The target is a cystatin domain-containing protein from Acereae.

Target sequence: MAEEFHRKCEFIYPPDGSWDHTPVKAESDSPEDQIYAVYANQLRATEGFHAQPPAEPDIPDACCDWIVPDEVDSKWTIEAANAAIKKFNELKGADLRLIDIKDSNSQMVAGFIHFLTLQCSDDHFYEAKIYMPITGDCQLFIFRPAKYWPWPRKDKNTNEEGDAEPEGSQVIGKKRKE

Starting minibinder sequence: GDEIIDFLRFVAENLDKDELREFLIEFMSSEIFREFLKEAFTKKNWKLEKMLKKVIKEMMDKIR

Predicted complex (target, then binder):
């Protein structure tokens, strides 16, 4: 049962050491620098796939990360998700279809690099990193079983009575609108 | 602070599809664009990042 899918489906991983997970320290004790360090460290810990943005006017000048929240329901995000799945299916002989986009970040780089957390037709969760250029073919960098989902993680210190947060605990204004 | 957004909207309104494509490739590859993105990550420039992203996505929609 589980082996047919494994034999046909090799995932796409980044090169070892291509992502720096090392936390940064706030440059000063100021609240702005501390808020930004939290945001930057969420991105560093999750390879760019998850972060809770601070309240809008409070992002400090010291931000060096180019990866920002993006709308899960925009046509551009949906296009990137479908392109990632199509590329993966073509490269690996899979037959996945998009069910939902659970989280989305992006980076503006002569087009966009998208960092997507996807639910696909096999009811599994995947992480996809895909470059969508201004013109020309997209380039798929990552397509793998989700490593950082659900996010934030609630079960690292054993269950507290099975009191699960709503799945929407990761959903905020950038991802889905009410 | 909104001079870059006004400029980009002027470009989007006055260039044809092929001219706009060439402009976007050069602009988004430029050091000037990288500097504006870096500035947009300050608390007083969050608005700028959102406006840049919106205008750039509108331009990309026009050249497709």
């Amino acid at each position: 049962m589980a082996e047919e899918f494994h034999r046909k489906c090799e995932f796409i991983y980044p090169p070892d050491g291509s992502w720096d997970h090392t936390p940064v320290k706030a440059e000063s004790d100021s609240p702005e620098d501390q808020i930004y360090a939290v945001y930057a460290n969420q991105l560093r810990a999750t390879e760019g796939f998850h972060a809770q943005p601070p309240a809008e006017p409070d992002i400090p000048d010291a931000c060096c990360d180019w990866i920002v929240p993006d709308e899960v329901d925009s046509k551009w995000t949906i296009e990137a998700a479908n392109a990632a799945i199509k590329k993966f299916n073509e490269l690996k002989g899979a037959d996945l279809r998009l069910i939902d986009i659970k989280d989305s970040n992006s980076q503006m780089v002569a087009g966009f690099i998208h960092f997507l957390t996807l639910q696909c037709s096999d009811d599994h969760f995947y992480e996809a990193k895909i470059y969508m250029p201004i013109t020309g073919d997209c380039q798929l960098f990552i397509f793998r079983p989700a490593k950082y989902w659900p996010w934030p993680r609630k079960d690292k210190n054993t269950n507290e009575e099975g009191d699960a947060e709503p799945e929407g605990s990761q959903v905020i204004g950038k991802k889905r609108k009410e | 602070g909104d001079e870059i957004i006004d400029f980009l909207r002027f470009v989007a309104e006055n260039l044809d599809k092929d001219e706009l494509r060439e402009f976007l490739i050069e602009f988004m590859s430029s050091e000037i664009f990288r500097e504006f993105l870096k500035e947009a990550f300050t608390k007083k420039n969050w608005k700028l990042e959102k406006m840049l992203k919106k205008v750039i996505k509108e331009m990309m929609d026009k050249i497709r």

Every structure and outcome here is a computational prediction, and none is a measurement.

What does p.Met28Phe + p.Lys50Gly do to the starting binder? Met28, in helix 2, rests against target Ala110, Gly111 and Ile134, while Lys50, in helix 4, has no lasting contact. The mutant underperforms in silico, and the start remains the working design. No reliable binding arrangement emerges. A rigid ring may fit poorly where methionine could bend, or glycine may loosen the helix.

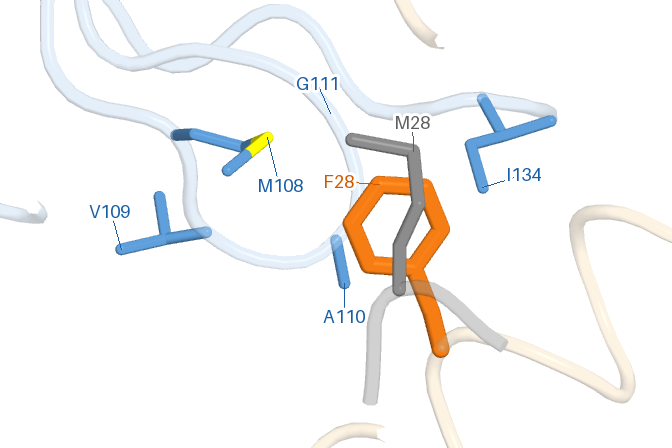
Binder p.Met28Phe near target Ala110, Gly111 and Ile134, with the old side chain gray, the new one orange and target residues blue. Throughout, dashed lines are the polar contacts of just the one model drawn; only those that persist from model to model count as bonds in the text.

How does p.Thr42Ser + p.Lys57Asp fare? Thr42, in helix 3, grazes target Ile59, Pro60 and Asp61. Lys57, in helix 4, forms a salt bridge with target Asp70 and lies against target Trp76 and Phe112. This pair underperforms badly in silico and is dropped. The binder cannot be placed with confidence. One plausible cause is that Asp57 would repel target Asp70 while covering the aromatic rings poorly.

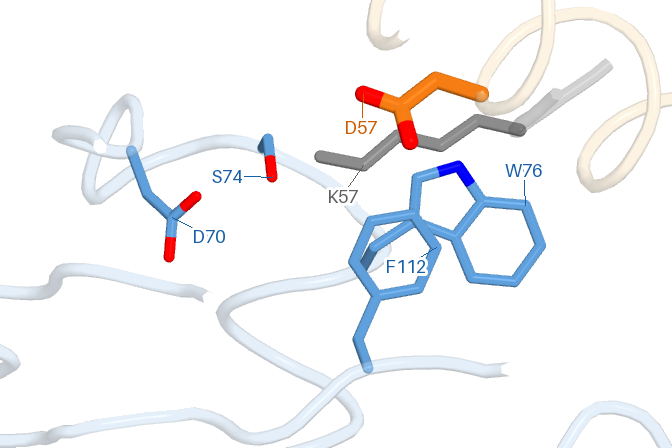
Binder p.Lys57Asp beside target Asp70, Trp76 and Phe112.

What about p.Lys44Gly + p.Lys57His? Lys44, in the loop before helix 4, has no steady partner, and Lys57 still has its salt bridge and aromatic neighbors. The mutant outperforms the start in silico and becomes the working design. His57 gives up the bridge but stays against target Trp76 and Phe112, and Gly44 brushes target Pro57, Asp58 and Ile59. Binder Asp61 gains a hydrogen bond to target Trp76, though it nears the like-charged target Glu79, and binder Met60 and Arg64 leave that tryptophan. Either a compact ring at 57 or a more pliable loop could explain the gain.

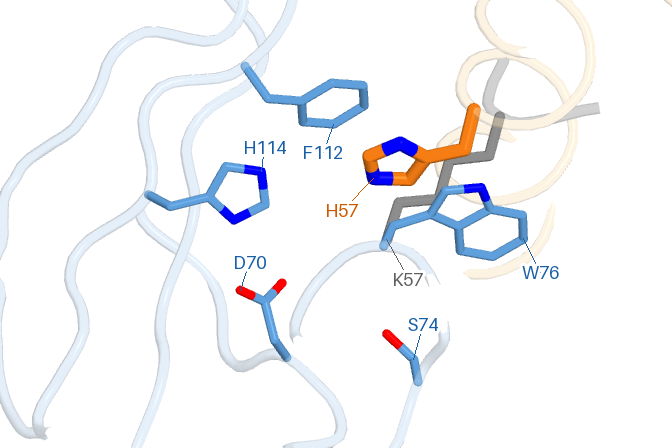
Binder p.Lys57His beside target Asp70, Trp76 and Phe112.

Next, what comes of p.Phe33Ile + p.Ile56Trp + p.His57Phe? Phe33, in helix 3, leans on target Met108, Ile56 on target Phe112, and His57 on target Trp76 and Phe112. In silico the mutant underperforms the working design by a wide margin and is discarded. No dependable complex is predicted. Two enlarged side chains may crowd target Phe112, although lost packing at 33 could also contribute.

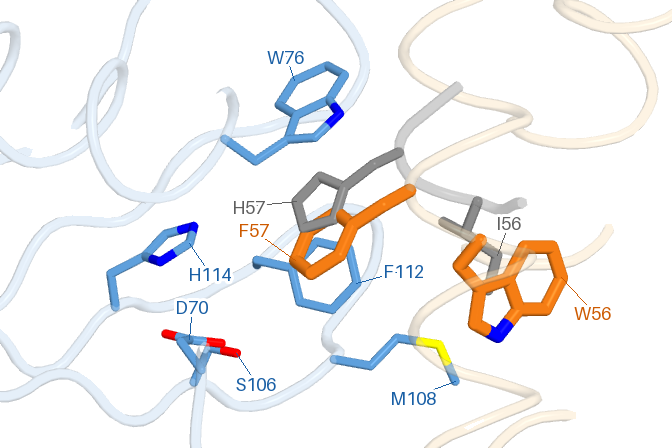
Binder p.His57Phe + p.Ile56Trp near target Trp76, Met108 and Phe112.

How does helix 4 respond to p.Leu52Ser + p.Ile63Gly? Leu52 sits against target Met108, and Ile63 just reaches target Ile134 and Thr135. The mutant underperforms in silico, so neither replacement is kept. Neither new residue holds a target contact. The pair probably sacrifices both hydrophobic surface and helix stability.

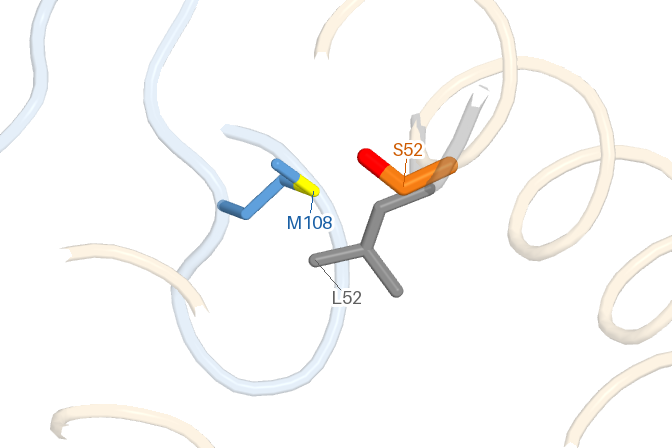
Binder p.Leu52Ser beside target Met108.

What follows from p.Phe41Met + p.Trp46His + p.Ile56Leu? Phe41, in helix 3, covers target Trp66 and Val68. In helix 4, Trp46 meets target Pro57 and Pro69, and Ile56 meets target Phe112. The mutant roughly matches the working design in silico and is not adopted. Met41 keeps both partners and adds a backbone-to-backbone hydrogen bond with target Ala62. His46 lies against target Pro57 and Asp61, and Leu56 stays on target Phe112. Packing seems largely preserved, though gains and losses may cancel.

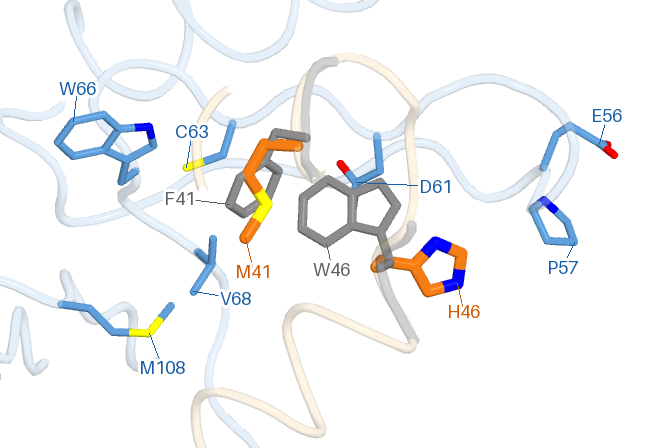
Binder p.Trp46His + p.Phe41Met near target Pro57, Asp61, Trp66 and Val68.

Where does p.Ser29Asn + p.Thr42Ser lead? Ser29, in helix 2, skims target Ala110, and Thr42 skims the target loop from Ile59 to Asp61. Outperforming the working design in silico, this mutant takes its place. Asn29 remains marginal, and Ser42 adds only a faint touch on target Asp58, so the contacts do not explain the gain. Serine being acceptable here does make Asp57 the likelier cause of the earlier setback.

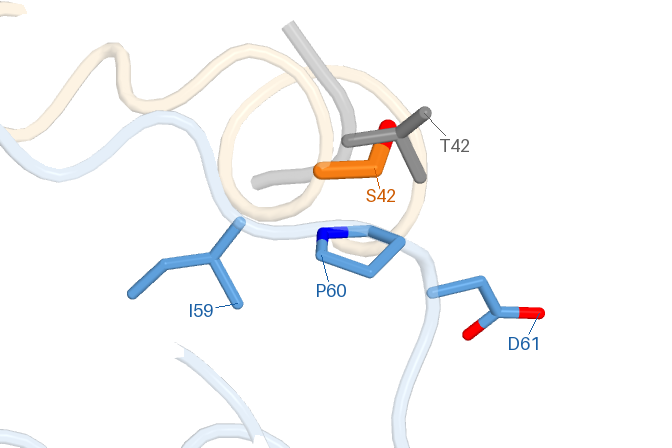
Binder p.Thr42Ser beside target Ile59, Pro60 and Asp61.

What does p.Gly44Arg do alone? The loop glycine lightly touches target Pro57, Asp58 and Ile59. The mutant underperforms in silico, and glycine stays. Arg44 lies against target Glu32 and Asp58 but forms no salt bridge with either. Since lysine was also displaced from this position in an improved mutant, the loop may value glycine's small size or backbone freedom above a positive charge.

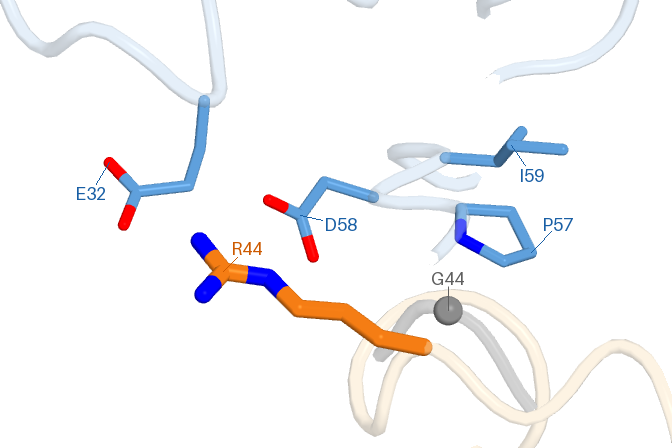
Binder p.Gly44Arg near target Glu32, Pro57, Asp58 and Ile59.

What happens with the charge reversal p.Lys38Glu? Lys38, in helix 3, lies along target Trp66. Performance in silico is essentially unchanged, and lysine is retained. Glu38 rests on the same ring, suggesting that this contact uses the side chain's carbon stem more than its charged tip.

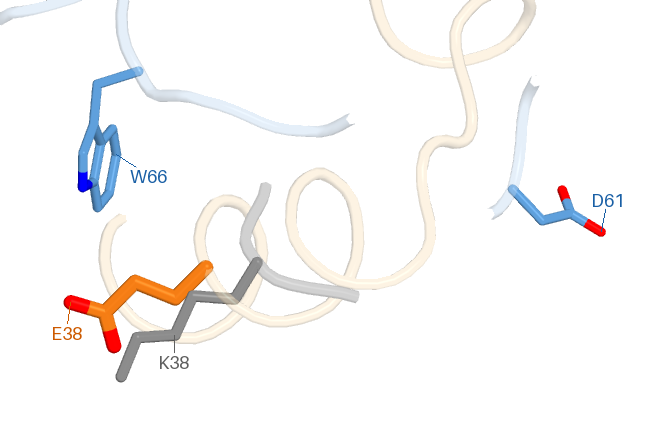
Binder p.Lys38Glu beside target Asp61 and Trp66.

How does p.Arg21Asn + p.Leu24Met compare? Both sit in helix 2, Arg21 against target Thr135 and Leu24 against target Ile134. This mutant underperforms in silico and is set aside. Met24 keeps its partner, but Asn21 only grazes the two target residues. Binder Met60 and Ile63 pick up contacts on that loop, while binder Glu58 leaves target Trp76. Asparagine's short reach may be the cost, though the methionine cannot be excluded.

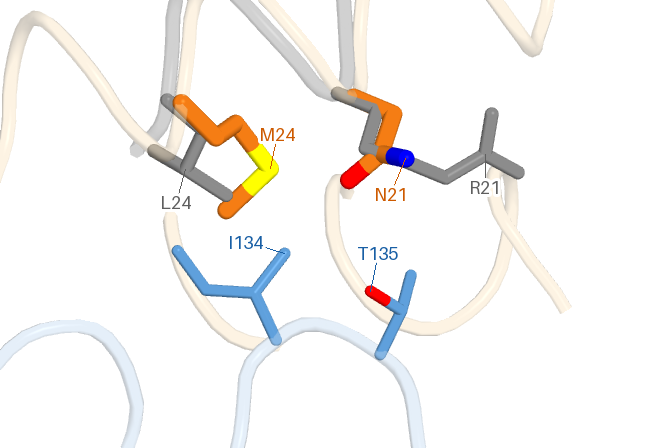
Binder p.Arg21Asn + p.Leu24Met beside target Ile134 and Thr135.

What is the effect of p.Asp16Pro + p.Glu49Tyr + p.Ile56Val? Asp16 lies in a loop with no stable target contact. In helix 4, Glu49 abuts target Val68 and Ile56 abuts target Phe112. The mutant strongly outperforms in silico, and all three replacements enter the working design. Tyr49 spans target Val68 and Met108, Val56 keeps target Phe112, and Pro16 stays clear of the target. Binder Met60 and Arg64 return to target Trp76 as binder Lys54 and Glu58 leave it, and binder Lys53 loses its hydrogen bond to the backbone of target Pro69. A ring probably suits the hydrophobic patch better than a carboxylate, and proline may stiffen the loop, but their shares cannot be separated.

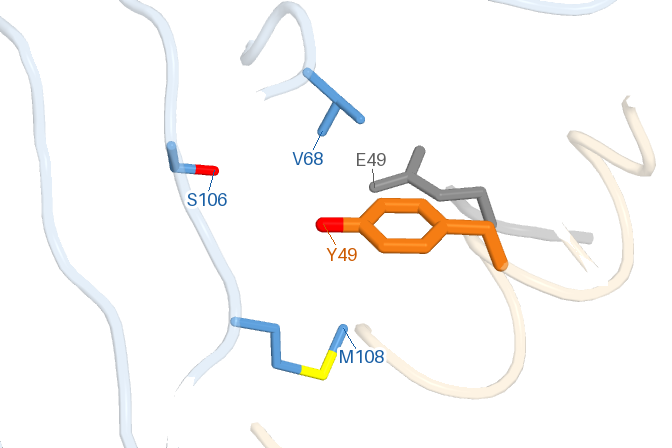
Binder p.Glu49Tyr beside target Val68 and Met108.

What does p.Arg34His + p.Lys43Phe bring? In helix 3, Arg34 glances off target Trp66, and Lys43 at this point has no consistent partner. The result is about level in silico, so the working design stands. His34 settles against target Trp66 and Phe43 brushes target Asp58. These seem to be rim positions where extra contact adds little.

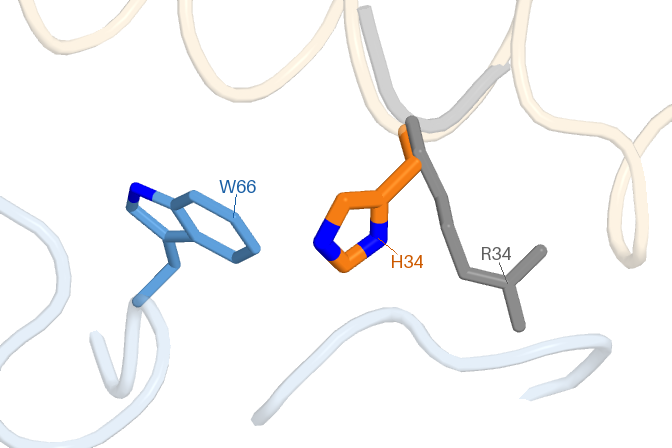
Binder p.Arg34His beside target Trp66.

How does p.Phe41Val + p.Val56Ala turn out? Phe41 now contacts target Asp61, Trp66 and Val68, and Val56 contacts target Phe112. The mutant underperforms severely in silico and is not kept. Val41 reaches target Cys63 and Trp66 but loses Val68, while Ala56 still meets target Phe112. Binder Met28 and Leu52 come off target Met108 as binder Leu37 moves onto it. Shrinking both side chains probably underfills the interface, whereas the earlier methionine and leucine retained enough bulk.

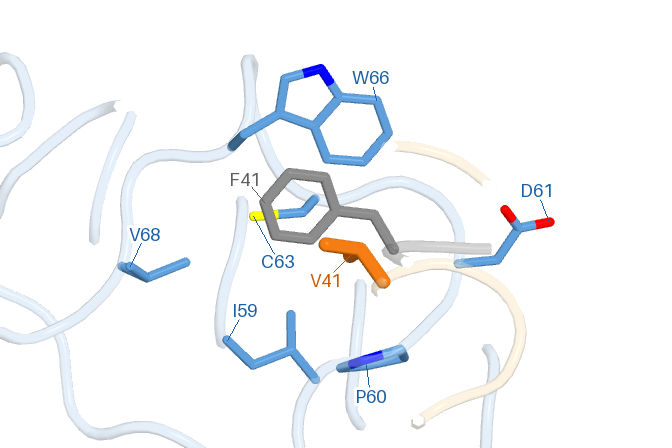
Binder p.Phe41Val near target Cys63, Trp66 and Val68.

What results from p.Asn29Ile + p.Asp61His? Asn29 grazes target Ala110. Binder Asp61, late in helix 4, forms a salt bridge with target Lys75 and lies against target Trp76. In silico this pair underperforms by a large margin, and both original residues stay. Ile29 remains peripheral. His61 keeps the tryptophan contact but loses the bridge, and binder Met60 and Arg64 leave target Trp76. Losing the charge pair may unsettle this end of the helix, though Ile29 could share responsibility.

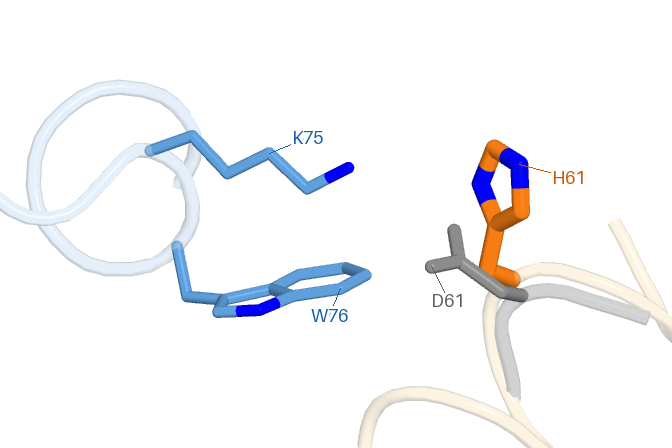
Binder p.Asp61His beside target Lys75 and Trp76.

What does p.Ala40Ile change? Ala40, in helix 3, makes no sustained contact with the target. This mutant outperforms in silico and becomes the working design. Ile40 makes no such contact either, so the interface offers no explanation. The larger side chain may improve packing within the binder.

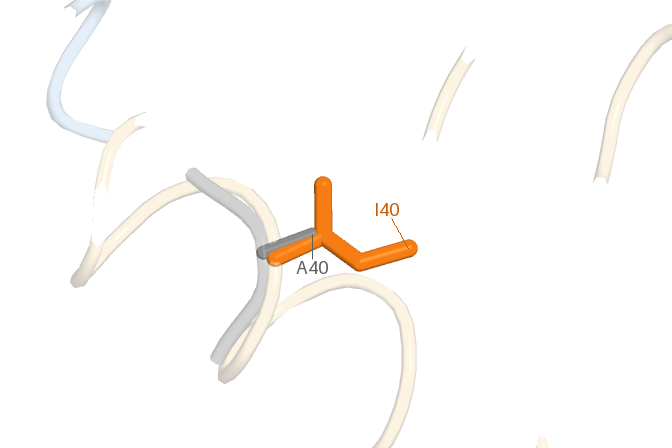
Binder p.Ala40Ile, with no target residue close enough to be drawn.

How does p.Gly44Pro + p.Tyr49Trp perform? Gly44 skirts target Pro57, Asp58 and Ile59, and Tyr49 covers target Val68 and Met108. The mutant underperforms sharply in silico and is discarded. Pro44 presses on target Pro57 and Asp58, Trp49 keeps tyrosine's partners, and binder Trp46 and Met60 gain target Ile59 and Gly111, respectively. Added contact does not account for the decline. Proline may restrict a loop that prefers glycine, or tryptophan may be too bulky.

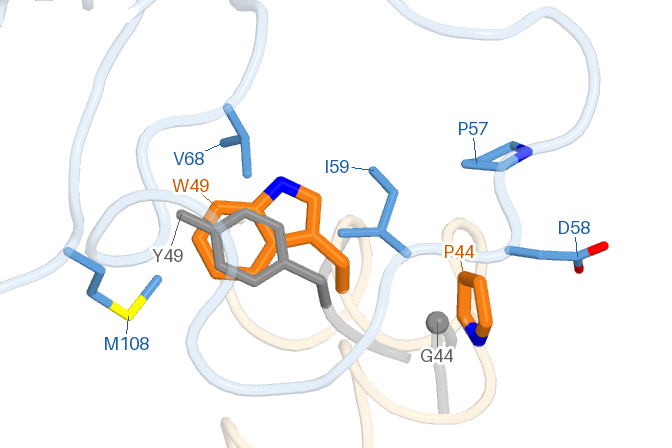
Binder p.Gly44Pro + p.Tyr49Trp near target Pro57, Asp58, Val68 and Met108.

The best design overall carries p.Asp16Pro + p.Ser29Asn + p.Ala40Ile + p.Thr42Ser + p.Lys44Gly + p.Glu49Tyr + p.Ile56Val + p.Lys57His. It far outperforms the start in silico, with a confidently predicted interface.

Final binder sequence: GDEIIDFLRFVAENLPKDELREFLIEFMNSEIFREFLKEIFSKGNWKLYKMLKKVVHEMMDKIR

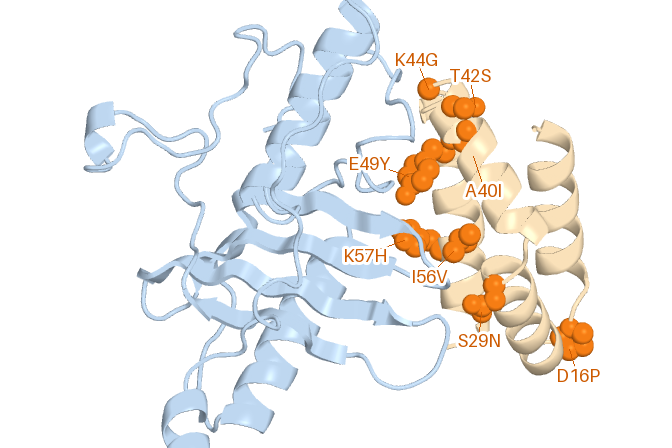
The final complex, with the target pale blue, the binder pale orange and side chains that differ from the start as orange spheres.

The predictions favor broad hydrophobic coverage of target Trp66, Val68, Met108, Phe112 and Ile134. On the binder, that means a sizeable side chain such as Phe41 over target Trp66 and Val68, Tyr49 across target Val68 and Met108, and a medium aliphatic residue at 56 against target Phe112. Binder Met28, Phe33 and Leu52 surround target Met108, while binder Leu24 and Ile25 meet target Ile134. Binder His57 and Met60 cover target Trp76 and Phe112. Salt bridges border this surface, joining binder Lys53, Asp61 and Arg64 to target Asp70, Lys75 and Glu79, respectively.

The predictions also favor glycine at binder position 44 and isoleucine at 40, with latitude at 34, 38 and 43. They disfavor arginine at 44. More tentatively, because these replacements came in combination, they argue against proline at 44, an acid at 57, removing the acid at 61, shortening 21, 41 or 52 substantially, alanine at 56, and larger rings at 28, 49, 56 or 57.